# Nanobody interface with a Phyllobacterium XRE-family regulator

Target sequence: MFAPYQLIRAARVALDLRQDELSERAGVSTRAVRQIENGYPVARSTMEQVQGALEEMGVTFVRGGKGYGPGMRLPTSIVARQKFNPC

Starting nanobody: QVQLVESGGGLVQAGGSLRLSCAASGFTSSDLFFHWYRQAPGKEREWVAAIYLKSGRTHYADSVKGRFTISRDNAKNTVYLQMNSLKPEDTAVYYCNVKEFHRGRPPYDYWGQGTQVTVSA

Predicted starting complex, target first:
């Protein structure tokens, strides 16, 4: 199932990827990545390639359910990086 | 073990040329995306150019298109930035960055120490 375009953009940013990096990994044009992330229609195969590249890098897209919308999980290596300044 | 060694910076007059090099070693993957970034005093770090080693495709910021050329050595993990028609606005510390891609995890970022480029009027 395909993730919403907002989550495709969020996943790319969360992985600290440029659009050209994602496009190279997915095997699509950078224009195609921009079109997806702005909600423009693309071929099904293009969306499969872009979402597949993000999943290969460890992102899991989650369907919406009762009481909540669609979401995603990031690879575990990212979670350990949050820090806060003491007041 | 991972090493990025930048070289080729210096002082040059406006209209001149410089060639920067980034030699990379110690990577466990050949799936590497090289970038050049620059940072002028008091400004944020700015992306300049990139080359994906697997495809050889290049990407440029609008501010450098037609003046800068990123290339690679076919035999090794070394990337060059040929900078022509230099302007005082190009004055910055230039950093090499490599994204190393791996299956099942986010890419790792590696940064060089930077090389100073100064373009005098």
């Amino acid at each position: 199932m395909f993730a919403p375009y907002q989550l495709i953009r969020a996943a790319r940013v969360a992985l600290d990827l440029r659009q050209d990096e994602l496009s190279e990994r997915a095997g699509v044009s950078t224009r195609a990545v921009r079109q997806i992330e702005n909600g423009y229609p693309v071929a099904r195969s293009t969306m499969e390639q872009v979402q597949g590249a993000l999943e290969e890098m460890g992102v899991t897209f989650v369907r919406g359910g009762k009481g909540y919308g669609p979401g995603m999980r990031l690879p575990t290596s990212i979670v350990a990086r949050q820090k806060f300044n003491p007041c | 073990q991972v090493q990025l060694v930048e070289s080729g910076g210096g002082l040059v007059q406006a209209g001149g040329s410089l060639r920067l090099s980034c030699a990379a070693s110690g990577f466990t993957s050949s799936d590497l995306f090289f970038h050049w970034y620059r940072q002028a005093p008091g400004k944020e770090r700015e992306w300049v150019a990139a080359i994906y080693l697997k495809s050889g495709r290049t990407h440029y910021a609008d501010s450098v298109k037609g003046r800068f050329t990123i290339s690679r050595d076919n035999a090794k993990n070394t990337v060059y930035l040929q900078m022509n028609s230099l302007k005082p606005e190009d004055t910055a510390v230039y950093y090499c960055n490599v994204k190393e891609f791996h299956r099942g995890r986010p890419p790792y970022d590696y940064w060089g120490q930077g090389t100073q480029v100064t373009v005098s009027a």

The target is a Phyllobacterium transcriptional regulator with an XRE-family helix-turn-helix domain, and the sequence may cover just one domain. Numbering is sequential along each chain and follows no antibody scheme.

The site centres on a target helix carrying the acidic Asp20, Glu21 and Glu24, followed by Arg25. The nanobody's CDR1 and CDR2 face this helix. Its CDR3 also reaches target Leu15, Asp16 and Leu17, Glu56 and Met57, and the loop from Pro75 to Ile78.

All structures are predicted, and each effect reflects a computed rating of the interface rather than a measurement. Each trial makes substitutions in the best nanobody so far, called the template, and is compared with it.

## The acidic helix and the CDR3 contacts

Trial 1 changes aspartate 31 to histidine and phenylalanine 33 to leucine, and scores below the starting design. In the template, Asp31 forms a salt bridge with target Arg25, and Phe33 lies across target Asp20, Glu21 and Glu24. The variant has no reliable predicted placement, so its contacts cannot show which substitution matters.

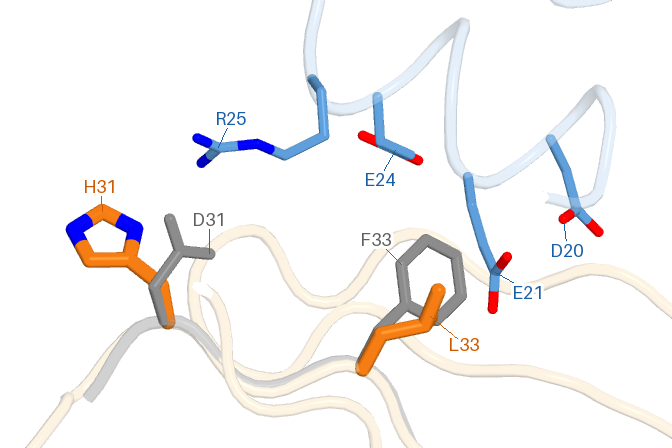
Aspartate 31 to histidine and phenylalanine 33 to leucine, overlaid on the template's pose, with old side chains gray, new ones orange, and target Asp20, Glu21, Glu24 and Arg25 blue. Throughout, dashed lines are the polar contacts of just the one model drawn; the text follows the consensus of the predictions, so the two can differ.

In trial 2, lysine 99 to arginine and proline 106 to alanine together rank better and are carried forward. Arg99 keeps the lysine's salt bridge to target Glu21 and its hydrogen bond to the backbone of target Asp16, and adds a salt bridge to that aspartate. Its broad guanidinium group may suit spanning both acids. Ala106 gives up packing against target Leu15 and Pro75 but still meets Ile78, and its backbone hydrogen-bonds to target Ser77, which binder Arg105 now also touches. Either substitution could account for the gain.

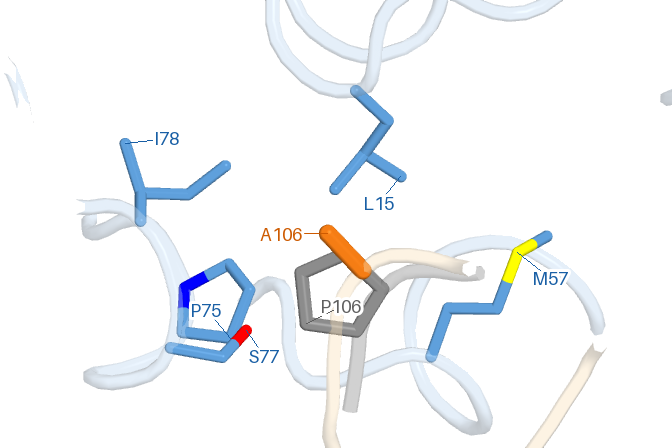
Proline 106 to alanine, with target Leu15, Pro75, Ser77 and Ile78.

Trial 3 pairs phenylalanine 33 to leucine with phenylalanine 101 to leucine and ranks far worse. The template's Phe101 sits among target Leu17, Glu21, Arg25 and Met57. The variant's pose is uncertain, but leucine plausibly covers these surfaces less well than a flat ring.

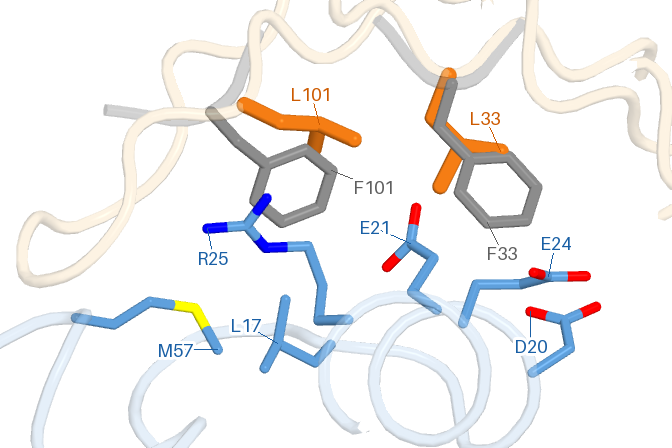
Phenylalanines 33 and 101 to leucine, overlaid on the template's pose, with target Leu17, Glu21, Glu24 and Met57.

With tyrosine 52 to phenylalanine and arginine 103 to leucine, trial 4 scores far below the template. Tyr52 rests on target Glu24, while Phe52 also reaches target Asp20 and Glu21, and the packing of binder Phe33, His59 and Phe101 shifts. Leu103 only grazes target Glu56, with which the arginine forms a salt bridge. The lost charge pair, the rearrangement or both may be responsible.

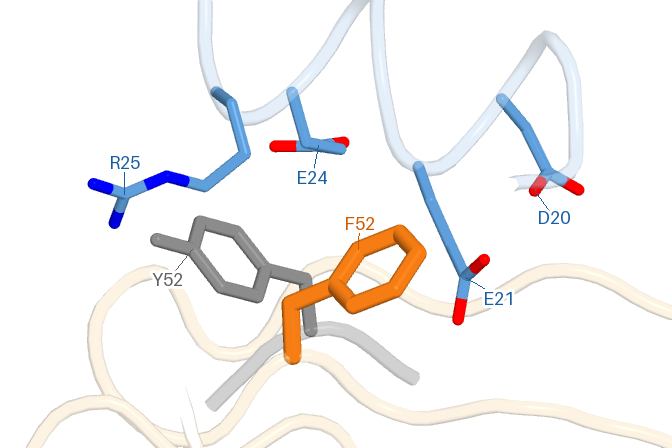
Tyrosine 52 to phenylalanine, with target Asp20, Glu21, Glu24 and Arg25.

Trial 5, phenylalanine 101 to tyrosine plus proline 107 to methionine, ranks far worse. Both original residues lean on target Leu17, and the variant cannot be placed with confidence. The added hydroxyl may fit poorly, or CDR3 may miss the proline's stiffness.

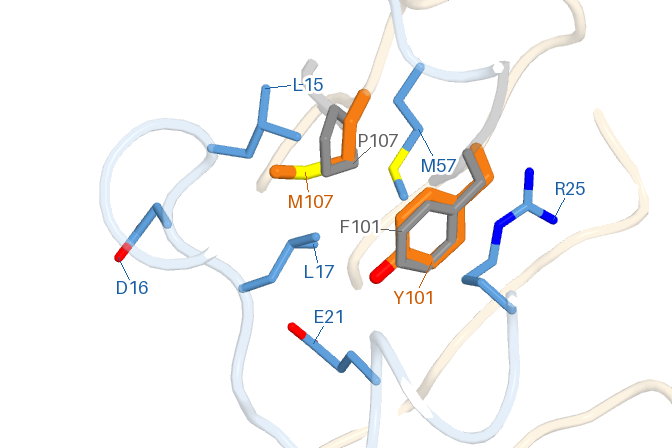
Phenylalanine 101 to tyrosine and proline 107 to methionine, overlaid on the template's pose, with target Leu17, Glu21, Arg25 and Met57.

## Around target Glu24 and Met57

Trial 6 changes arginine 57 to histidine and arginine 105 to valine, and scores above the template, which it replaces. Binder His57 still lies against target Glu24, with a hydrogen bond instead of the salt bridge. Val105 retains both the backbone hydrogen bond to target Met57 and the packing against target Ser77. Neither arginine appears necessary, though the contacts do not explain the gain.

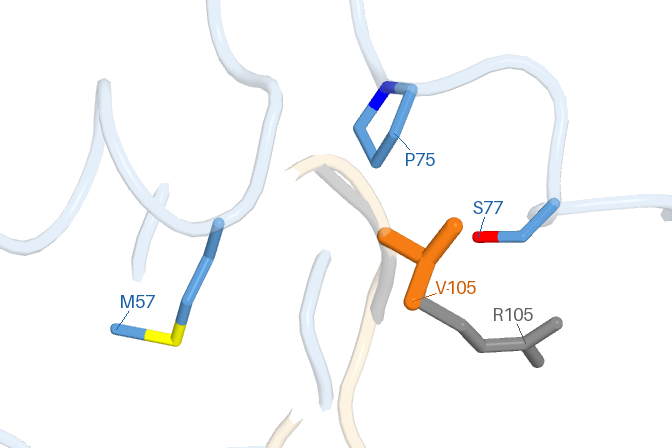
Arginine 105 to valine, with target Met57, Pro75 and Ser77.

Aspartate 31 to isoleucine and phenylalanine 33 to serine, in trial 7, rank far worse. Neither new residue holds a steady contact, so the salt bridge to target Arg25 and the ring's packing are gone. Binder His35 switches its hydrogen bond from target Glu21 to Arg18, which binder Tyr37 also engages, and binder Tyr52 switches from target Arg25 to Asp20. This suggests that the nanobody slips along the helix.

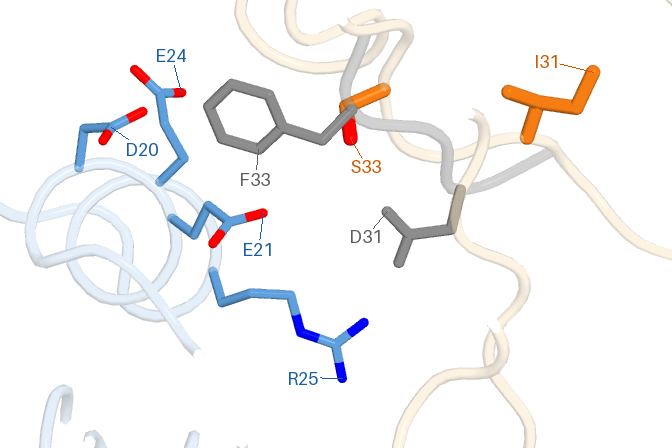
Aspartate 31 to isoleucine and phenylalanine 33 to serine, with target Asp20, Glu21, Glu24 and Arg25.

Trial 8 combines phenylalanine 33 to leucine with histidine 59 to asparagine and scores far below the template. His59 normally touches target Asp20 and hydrogen-bonds to target Glu24, both of which Phe33 also covers. No dependable pose emerges, perhaps because both rings leave the same patch at once.

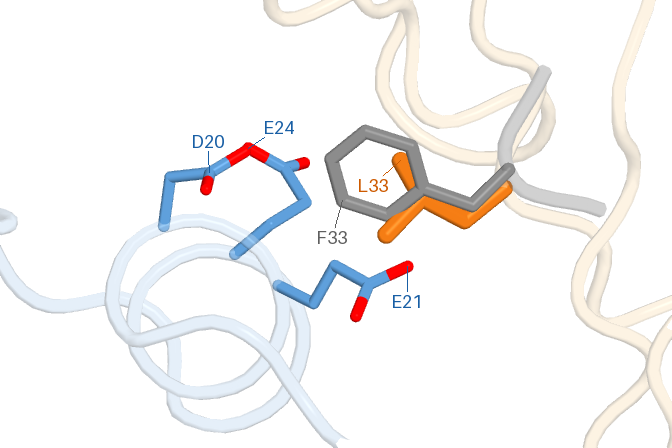
Phenylalanine 33 to leucine, with target Asp20, Glu21 and Glu24.

Trial 9 makes the substitutions valine 105 to serine and aspartate 109 to serine, ranks better and becomes the template. Ser105 keeps the backbone bond to target Met57 but no longer rests on target Ser77, while binder Ala106 gains contact with target Leu15. Position 109 has no stable contact before or after. Its aspartate lies near target Asp16 in the starting design, so reduced repulsion is one possible explanation.

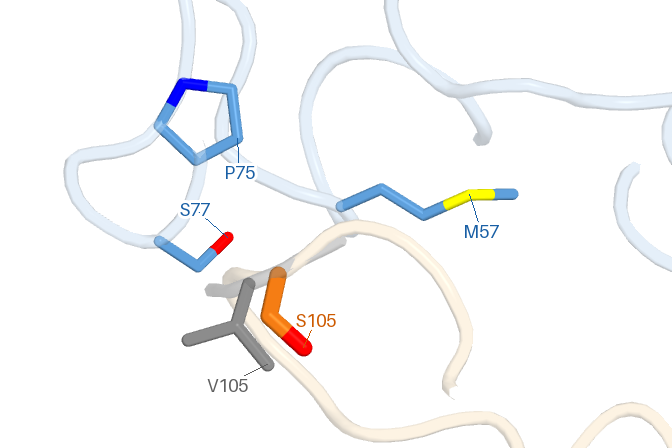
Valine 105 to serine, with target Met57, Pro75 and Ser77.

## Target Asp16, Glu21 and their surroundings

In trial 10, phenylalanine 33 to asparagine and arginine 99 to isoleucine score far below the template. The variant's placement is unresolved. Asparagine lacks the ring that covers the helix, and isoleucine cannot reproduce the salt bridges to target Asp16 and Glu21.

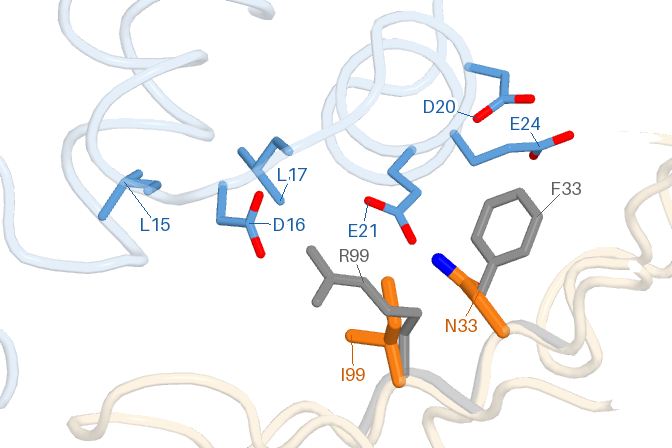
Phenylalanine 33 to asparagine and arginine 99 to isoleucine, overlaid on the template's pose, with target Asp16, Asp20, Glu21 and Glu24.

Trial 11 takes phenylalanine 33 to asparagine with arginine 99 to glutamate, and ranks far worse. Again there is no trustworthy pose. Glutamate would be expected to repel target Asp16 and Glu21, but its effect cannot be separated from the loss of Phe33.

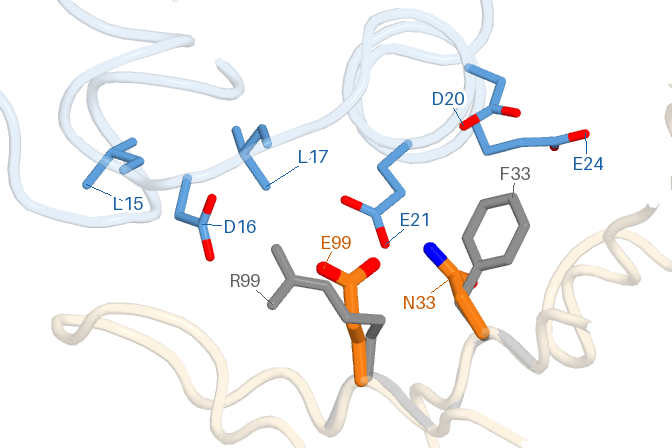
Phenylalanine 33 to asparagine and arginine 99 to glutamate, overlaid on the template's pose, with target Asp16, Asp20, Glu21 and Glu24.

Serine 55 to threonine and phenylalanine 101 to methionine leave trial 12 scoring below the template. Thr55 preserves the hydrogen bond to target Glu24. Met101 still meets target Glu21 and Arg25 but loses Leu17 and Met57, and binder Ala106 loses its bond to target Ser77. Poorer hydrophobic packing by CDR3 is a plausible cause.

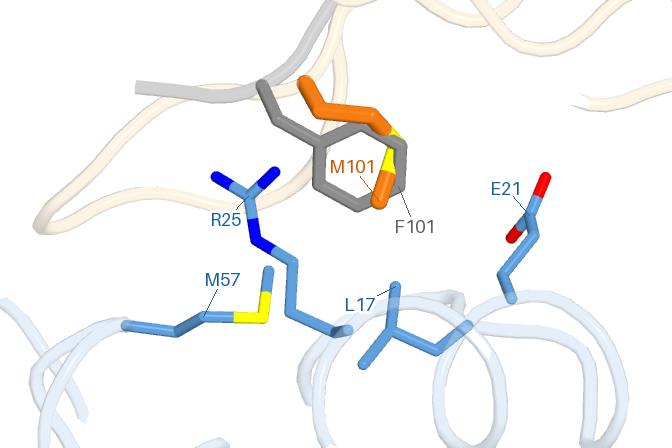
Phenylalanine 101 to methionine, with target Leu17, Glu21, Arg25 and Met57.

Trial 13, arginine 99 to tyrosine with phenylalanine 101 to glycine, ranks far worse. The prediction settles on no clear pose. The substitutions remove both a charge and a ring that meet target Glu21, and glycine may also loosen CDR3.

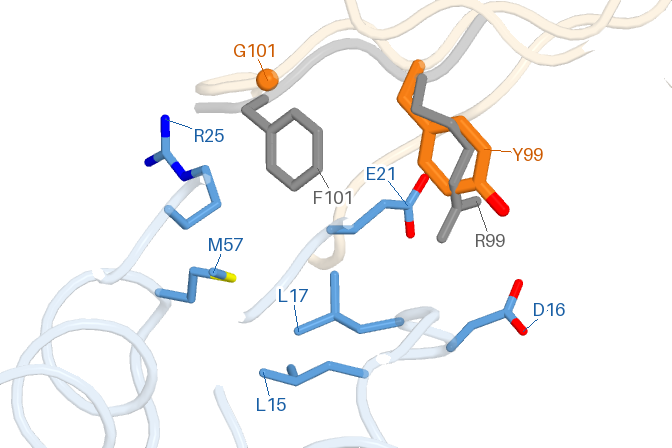
Arginine 99 to tyrosine and phenylalanine 101 to glycine, overlaid on the template's pose, with target Asp16, Leu17, Glu21 and Met57.

Trial 14 changes tyrosine 52 to histidine and arginine 99 to proline, and scores far below the template. In that template, Tyr52 rests on target Glu24 and hydrogen-bonds to target Arg25. The new contacts are uncertain, but proline cannot form the arginine's salt bridges and may distort the base of CDR3.

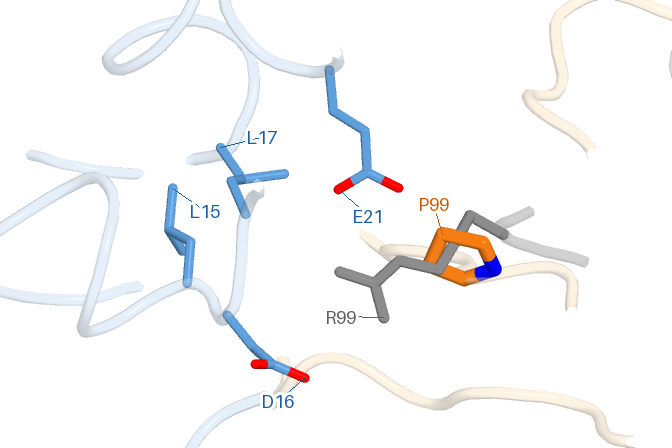
Arginine 99 to proline, overlaid on the template's pose, with target Asp16, Leu17 and Glu21.

With histidine 35 to phenylalanine and arginine 103 to tyrosine, trial 15 ranks far worse. Phe35 lies against target Arg18 and Glu21 but lacks the histidine's hydrogen bond to the glutamate. Tyr103 touches target Glu56 without the salt bridge, a loss shared with trial 4. Packing seems a poor replacement for at least one of these polar interactions.

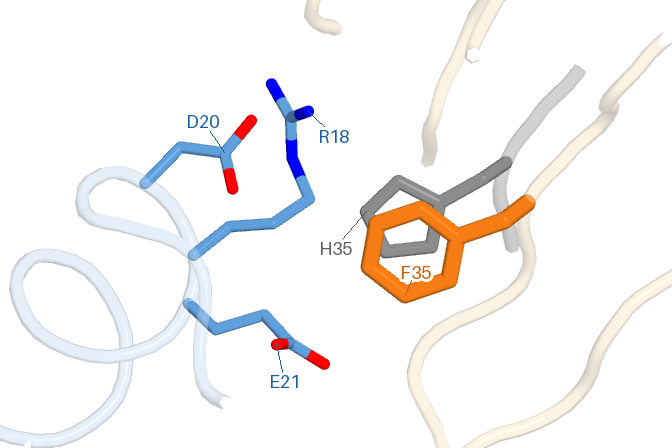
Histidine 35 to phenylalanine, with target Arg18, Asp20 and Glu21.

Trial 16 joins phenylalanine 33 to asparagine with tyrosine 52 to glutamine and scores far below the template. Amides replace two rings that rest on target Glu24. They probably offer too little packing surface, although the pose is too uncertain to confirm this.

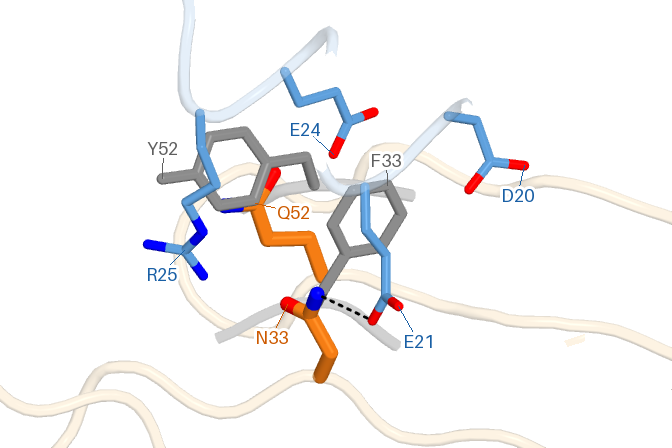
Phenylalanine 33 to asparagine and tyrosine 52 to glutamine, with target Asp20, Glu21, Glu24 and Arg25.

In trial 17, serine 55 to asparagine and arginine 99 to serine rank worse. Asn55 maintains the hydrogen bond to target Glu24. Ser99 hydrogen-bonds to target Glu21 but forms no salt bridge and no longer reaches target Asp16, which may explain the drop.

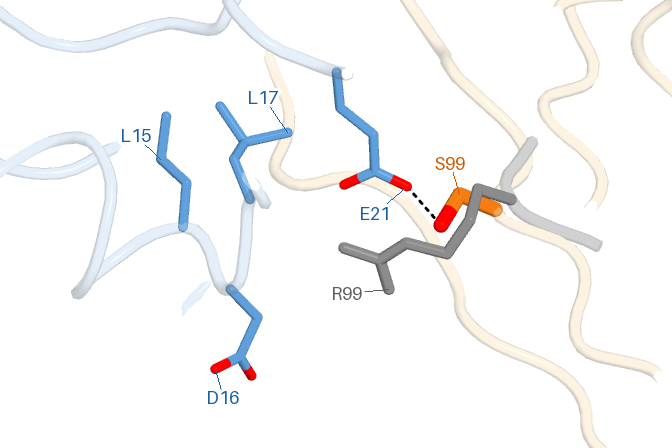
Arginine 99 to serine, with target Asp16, Leu17 and Glu21.

## The whole interface

The best design is the template from trial 9, which ranks far better than the start and has a confidently predicted interface. It carries arginine 57 to histidine, lysine 99 to arginine, arginine 105 to serine (by way of valine), proline 106 to alanine and aspartate 109 to serine.

Final nanobody: QVQLVESGGGLVQAGGSLRLSCAASGFTSSDLFFHWYRQAPGKEREWVAAIYLKSGHTHYADSVKGRFTISRDNAKNTVYLQMNSLKPEDTAVYYCNVREFHRGSAPYSYWGQGTQVTVSA

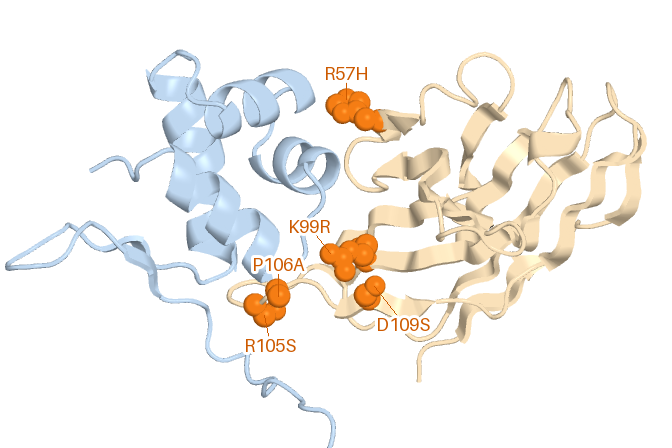
The final complex, with the target pale blue, the nanobody pale orange and side chains that differ from the start as orange spheres.

Because every trial changes two residues, preferences at single positions are inferences. The predictions favor phenylalanine at binder position 33, across the acidic helix, and at 101, against target Leu17 and Met57. Around these rings they favor positive charges and hydrogen-bond donors facing the target's acids: Arg99 for target Asp16 and Glu21, Arg103 for target Glu56, His35 for target Glu21, and Ser55, His57 and His59 for target Glu24. Binder Asp31 and Tyr52 supply polar partners for target Arg25.

Binder positions 104 to 106 hydrogen-bond through their backbone, and small side chains suffice there, alongside a neutral residue at 109. The predictions disfavor designs that replace Phe33 or Phe101, even conservatively, that remove the positive charge at 99 or 103, or that trade polar bonds to the target's acids for packing alone.